The target was a DUF5082 domain-containing protein from Acinetobacter: MSITKNQLHDRIKDLQVRAYNISEKLNNAGNKEYQSNLFIHSTGNDERMDYGVDSAWYAKLSNKNESVRDNLEVIYRTLIDNDYSDNELKILSDKLDHYTQELTAIEQEYHR

The starting binder was this nanobody, numbered sequentially along its chain: EVQLVESGGGLVQAGGSLRLSCVASGIILEGNIMAWYRQPPGNERDWVATIFSENTNYADSVKGRFTVSRDNAKNTLYLQMNSLEPEDTATYYCWDLDNQIWGQGTLVTVSS

All structures and binding effects described here were computed, not measured.

The first design changed Ile33 to Leu in the binder's CDR1, where the isoleucine had rested against target Lys95. The mutation was predicted to boost binding. Leucine kept that contact and also reached target Ile75 and Thr78, while binder Tyr37 picked up target Val74 and binder Trp95 let go of Asn71 and Val74. Moving the side chain's branch point outward probably suited this largely nonpolar helical surface. This design became the incumbent, the base for further mutations.

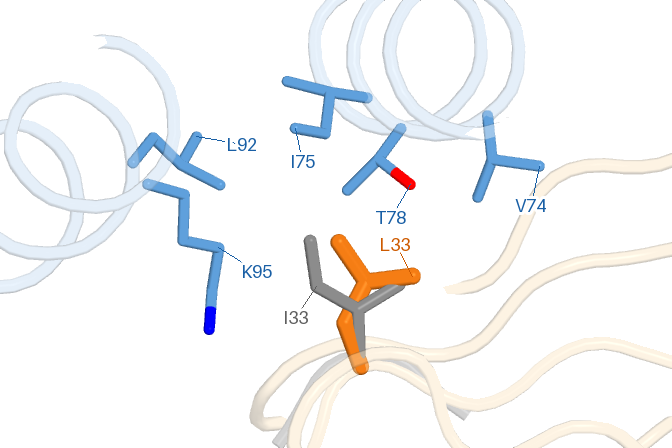
Ile33 to Leu, with the old side chain in gray, the new one in orange, and target residues including Ile75, Thr78 and Lys95 in blue. Here and below, any dashes link polar atoms that lie close in one sampled model; the text follows the consensus of the predictions, so the two can differ.

Next came Asn55 to Lys in CDR2. The asparagine had lain against Asn82 and Tyr84 in a target loop and hydrogen bonded to the backbone of Asp83. The result was a predicted gain. Lysine preserved those interactions and added a salt bridge to target Glu88, although binder Leu33 lost touch with Lys95. A long, positively charged side chain plausibly fitted because it could follow the loop and still reach the acidic residue beyond. Lys55 joined Leu33 in the incumbent.

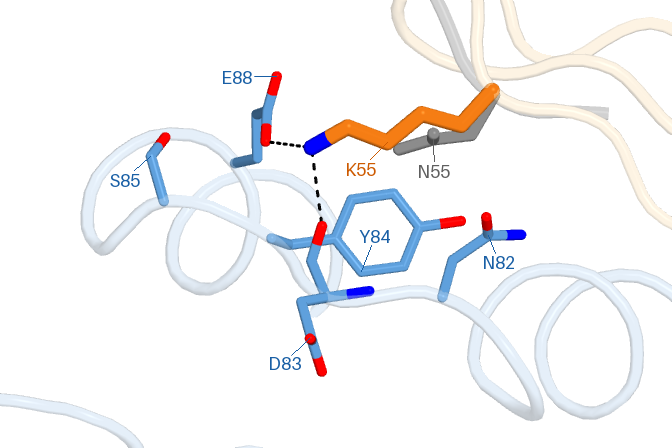
Asn55 to Lys beside target Asn82, Asp83, Tyr84 and Glu88.

The third design paired Lys55 to Met with Asp98 to Asn in CDR3. The original residues had formed salt bridges with target Glu88 and Lys95, respectively. This combination was computed to be strongly unfavorable. Methionine stayed against Asn82 and Tyr84 without the salt bridge or the Asp83 hydrogen bond, and asparagine only grazed Lys95. Removing both charge pairs was the likely cause, but their separate costs could not be told apart.

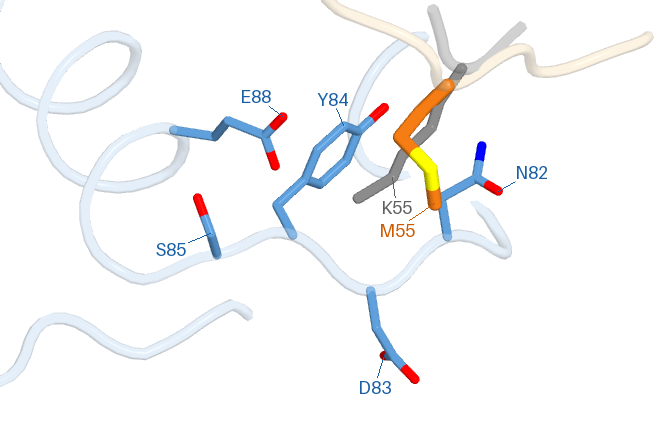
Lys55 to Met among target Asn82, Asp83, Tyr84 and Glu88.

Lys55 to Phe was then combined with Asn57 to Gln, both in CDR2. Lys55 had linked the target loop to Glu88, while Asn57 had hydrogen bonded to the target backbone at Arg77, Thr78 and Ile80. A large predicted loss followed. The binder could not be placed reliably on the target, so any explanation in terms of new contacts would be guesswork.

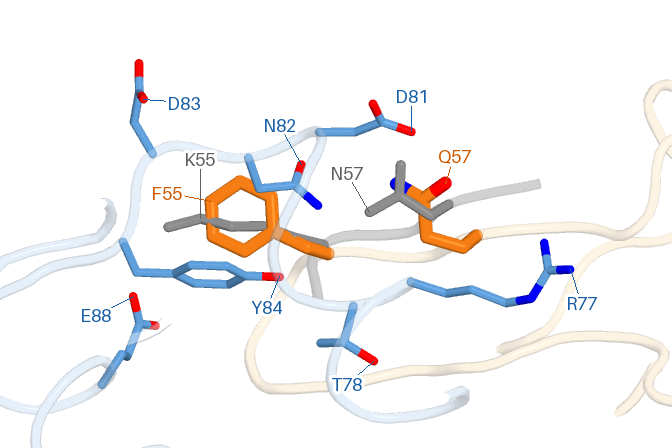
Lys55 to Phe and Asn57 to Gln with target Arg77, Thr78, Asn82, Tyr84 and Glu88.

In CDR3, Leu97 to Tyr replaced a side chain nestled against Asn71, Val74 and Ile75 on a target helix. It was predicted to diminish binding sharply. Tyrosine retained only Val74, and over in CDR2 the hydrogen bonds from Thr56 to target Asn82 and from Asn57 to target Thr78 disappeared. The long phenolic side chain may have been too bulky here, shifting the binder as a whole.

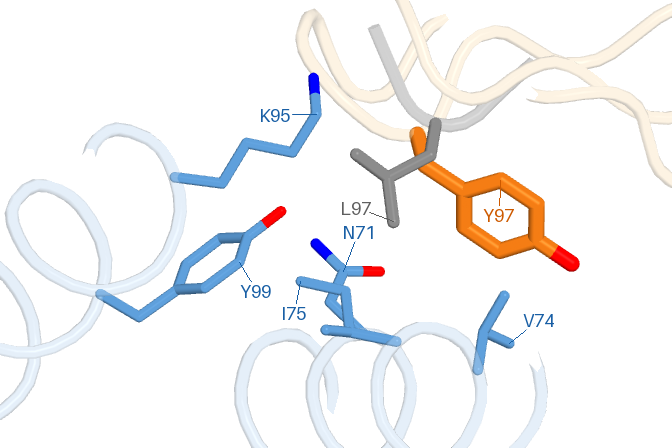
Leu97 to Tyr near target Asn71, Val74 and Ile75.

Another design changed binder Asn57 to Thr, at the residue that had bonded to the backbone of target Arg77, Thr78 and Ile80. Predicted binding was essentially unchanged, and the incumbent was kept. Threonine gave up those hydrogen bonds and leaned on target Asp81 instead. Either the new contact compensated or the bonds had been worth little, as often happens when water can satisfy the same groups.

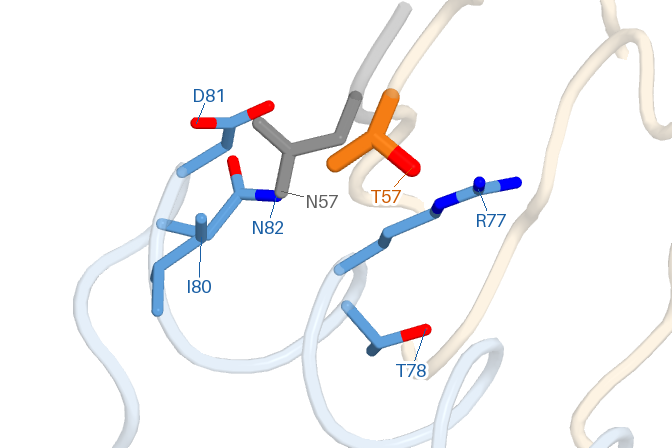
Asn57 to Thr alongside target Arg77, Thr78, Ile80 and Asp81.

Gln100 to His altered a CDR3 residue that had hydrogen bonded to target Asn71 and Tyr99. The mutation was computed to be unfavorable. Histidine touched Tyr99 but made neither bond, suggesting that its rigid ring could not position polar atoms as the flexible glutamine had.

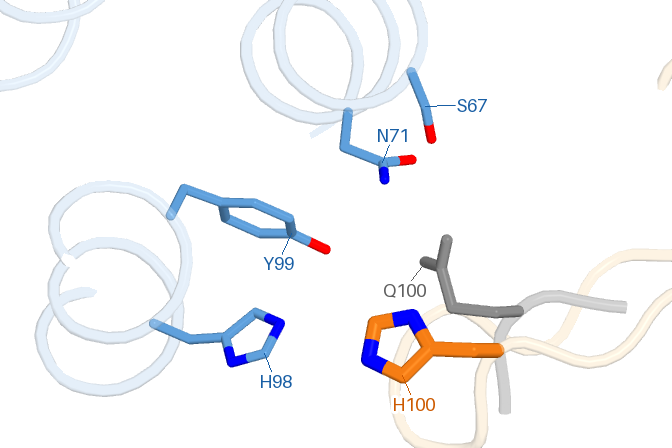
Gln100 to His with target Ser67, Asn71 and Tyr99.

Back in CDR2, Ser53 to Tyr was tried together with Lys55 to Phe. Both original residues had engaged target Glu88, serine through a hydrogen bond and lysine through its charge. The predicted loss was large. Tyr53 lay against target Glu88 and Ile91, and Phe55 spread over Asn82, Asp83, Tyr84 and Glu88, but their polar bonds were gone, as was the bond from binder Thr56 to Asn82. Covering a carboxylate with rings while removing its partners was probably costly, though neither mutation could be blamed alone.

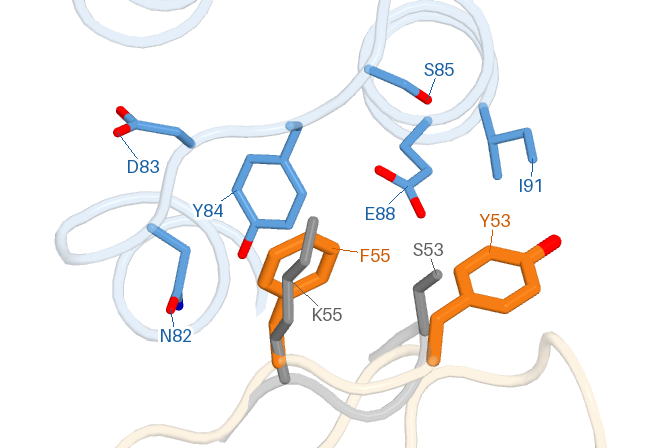
Ser53 to Tyr and Lys55 to Phe around target Tyr84, Glu88 and Ile91.

Phe52 to Met exchanged the CDR2 ring that had sat among target Thr78, Tyr84, Ile91 and Leu92. This was predicted to diminish binding. Methionine kept most of those neighbors and touched Glu88, but no longer reached Ile91. A slender, flexible chain likely filled this hydrophobic patch less well than a broad ring.

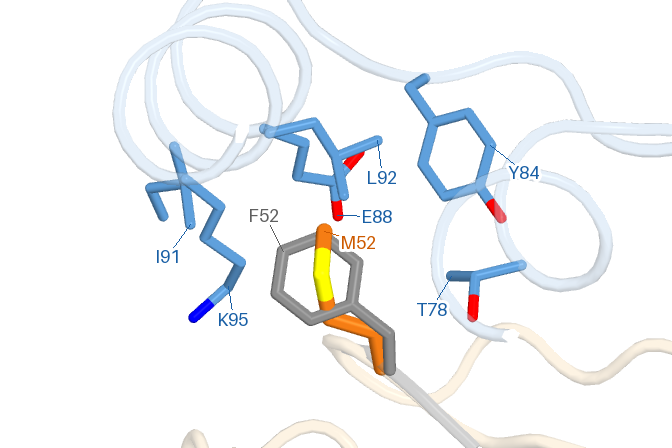
Phe52 to Met amid target Thr78, Tyr84, Ile91 and Leu92.

The tenth design combined Lys55 to Phe with Thr56 to Ser. Binder Lys55 had held the target loop and Glu88, and Thr56 had made a hydrogen bond through its own backbone to target Asn82. The pair was computed to be unfavorable. Phenylalanine contacted Asn82 and Tyr84 without bonding to Asp83 or Glu88, and serine merely brushed Asn82. The missing salt bridge was again a plausible contributor, although the two mutations were not separated.

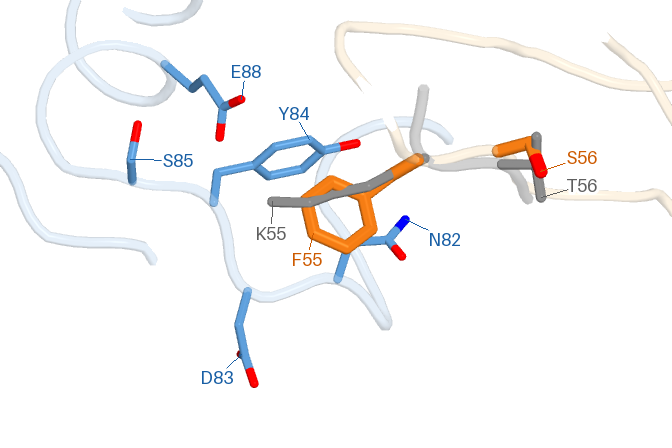
Lys55 to Phe and Thr56 to Ser by target Asn82, Asp83, Tyr84 and Glu88.

Leu33 to Tyr and Thr56 to Asp came next. In the incumbent, the leucine had touched target Ile75 and Thr78, and the threonine backbone had bonded to Asn82. Together they were predicted to diminish binding severely, and no trustworthy arrangement of the complex emerged. Crowding at position 33 or negative charge near the acidic target loop might have contributed, but there were no reliable contacts to support either idea.

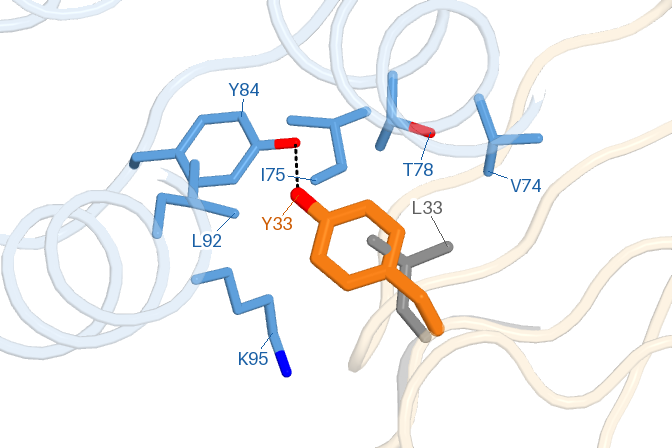
Leu33 to Tyr with target Val74, Ile75, Thr78 and Lys95.

Phe52 to Tyr with Leu97 to Ala changed two hydrophobic binder residues, the first facing target Thr78, Tyr84, Ile91 and Leu92, the second facing Asn71, Val74 and Ile75. The outcome was a predicted loss. Tyrosine gained a hydrogen bond to the Glu88 backbone but lost Ile91, alanine scarcely reached Asn71 and Tyr99, and binder Gln100 lost its bond to Asn71. The new hydrogen bond apparently could not make up for what the pair gave away.

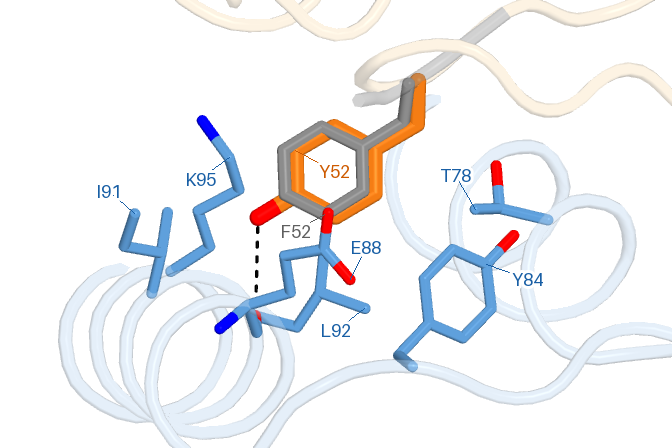
Phe52 to Tyr among target Tyr84, Glu88, Ile91 and Leu92.

Thr56 to Ile was then paired with Leu97 to Ile. The threonine had bonded to target Asn82, and the leucine had covered Asn71, Val74 and Ile75. This design was computed to be unfavorable. Ile97 kept leucine's partners and added target Tyr99, including a hydrogen bond from its own backbone. However, Ile56 lost the Asn82 bond, binder Leu33 left Ile75, and binder Asn57 no longer rested against Arg77. Those losses may have outweighed the additions in CDR3.

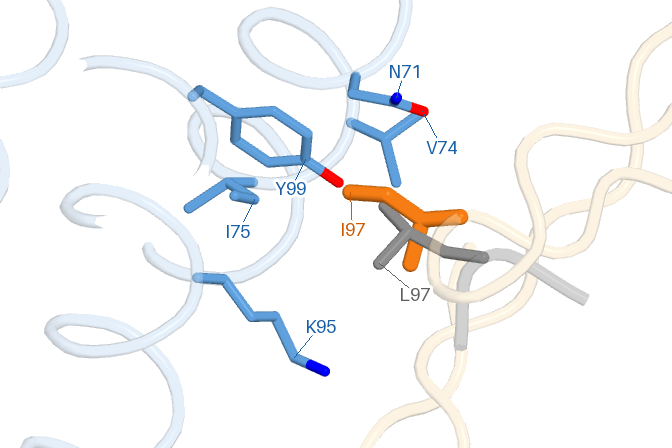
Leu97 to Ile beside target Asn71, Val74, Ile75 and Tyr99.

Asn57 to Asp put a charge on the binder residue that had bonded to the target backbone at Arg77, Thr78 and Ile80. It was predicted to diminish binding. Aspartate ended up close to target Asp81, while binder Leu33 slipped off Ile75 and Thr78, and Leu97 off Val74. Since threonine had shed the same hydrogen bonds at no evident cost, repulsion between the two carboxylates was the likelier explanation.

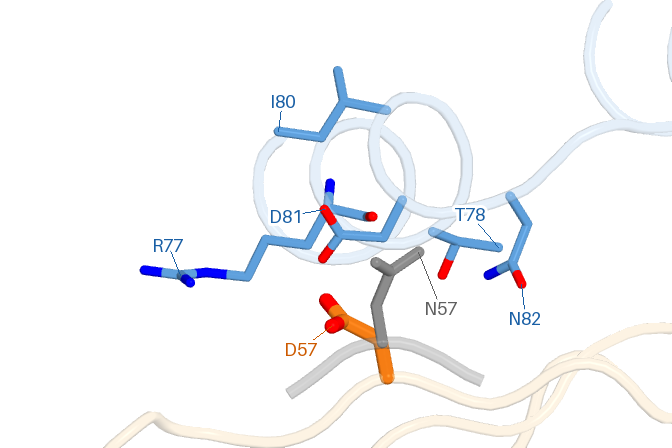
Asn57 to Asp near target Arg77, Thr78, Ile80 and Asp81.

Thr56 to Lys was tested alone, at the CDR2 position whose backbone had bonded to target Asn82. It gave a predicted loss. Lysine made only glancing contact with Asn82, and the rest of the interface was unchanged. Because the lost bond came from the main chain, the larger side chain presumably acted indirectly, by altering how the loop sat.

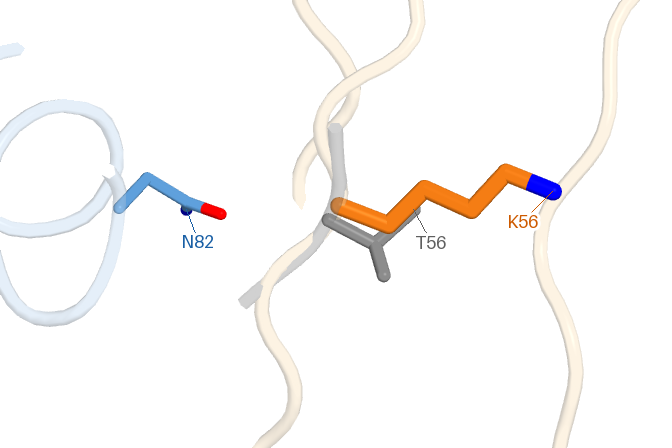
Thr56 to Lys next to target Asn82.

Thr56 to Ser was also combined with Leu97 to His, again replacing the binder residues that had met target Asn82 and the Asn71, Val74 and Ile75 patch. The pair was computed to be favorable. Serine kept the backbone bond to Asn82. Histidine retained Asn71, traded Val74 and Ile75 for Lys95 and Tyr99, and hydrogen bonded to Tyr99. Binder Phe52 and Lys55 also settled against Glu88 and Asp83, respectively, while Asn57 loosened its hold on Arg77 and Thr78. A compact polar ring may have suited this site better than tyrosine had, but neither mutation was tested alone. Both were carried into the new incumbent.

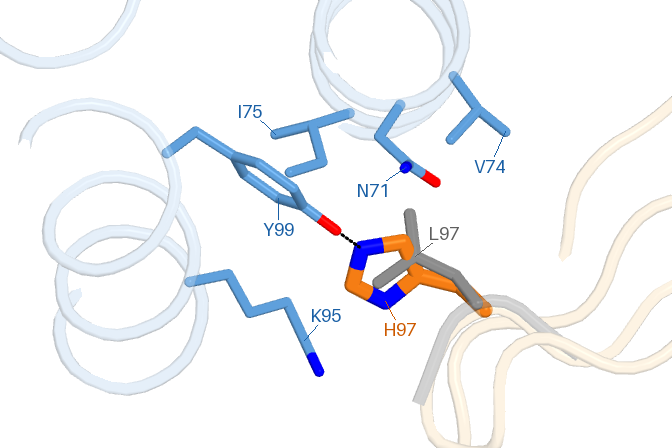
Leu97 to His with target Asn71, Lys95 and Tyr99.

On that background, Leu33 to Val and Phe52 to Leu shrank two binder side chains. Leu33 had been touching target Val74, Ile75, Thr78 and Lys95, and Phe52 had been touching Thr78, Tyr84, Glu88, Ile91 and Leu92. The design was predicted to diminish binding. Valine reached only Lys95, and Leu52 lost Glu88 and Ile91, so the smaller pair probably left the surface between the target helices underfilled. The incumbent stayed.

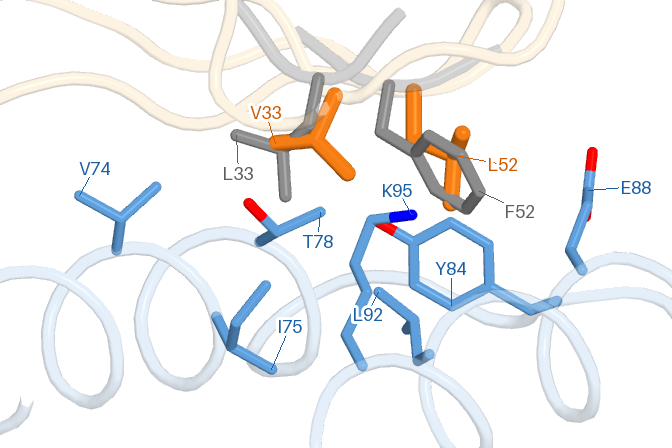
Leu33 to Val and Phe52 to Leu facing target Ile75, Thr78, Tyr84, Leu92 and Lys95.

The best design overall carried Ile33 to Leu, Asn55 to Lys, Thr56 to Ser and Leu97 to His, with a confidently modelled interface and a large predicted gain over the start: EVQLVESGGGLVQAGGSLRLSCVASGIILEGNLMAWYRQPPGNERDWVATIFSEKSNYADSVKGRFTVSRDNAKNTLYLQMNSLEPEDTATYYCWDHDNQIWGQGTLVTVSS

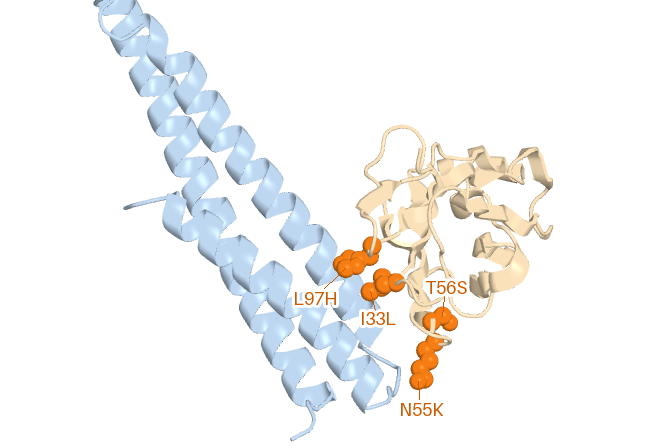
The whole final complex, with the target in pale blue, the binder in pale orange and the side chains that differ from the start as orange spheres.

Taken together, the predictions favored a well-filled hydrophobic center flanked by matched polar groups. In the center, binder position 33 did best with leucine, which reached target Val74, Ile75 and Thr78, and position 52 with phenylalanine against Tyr84, Ile91 and Leu92. Target Glu88 was best served by binder Ser53 and a positive Lys55, and target Lys95 by a negative Asp98, although positions 53 and 98 were only changed alongside position 55. Small Ser56 and polar His97 were favored as a pair, and Gln100 supplied a hydrogen bond to target Asn71. Framework Trp47 and Lys63 met target Arg77 and Asp81 but were never varied.

The predictions disfavored negative charge at binder position 57, where neutral asparagine or threonine served equally, as well as tyrosine at 97 and histidine at 100. Designs that removed the Lys55 charge, replaced Phe52, or put anything other than serine or threonine at 56 also fared worse, though many of these carried a second mutation.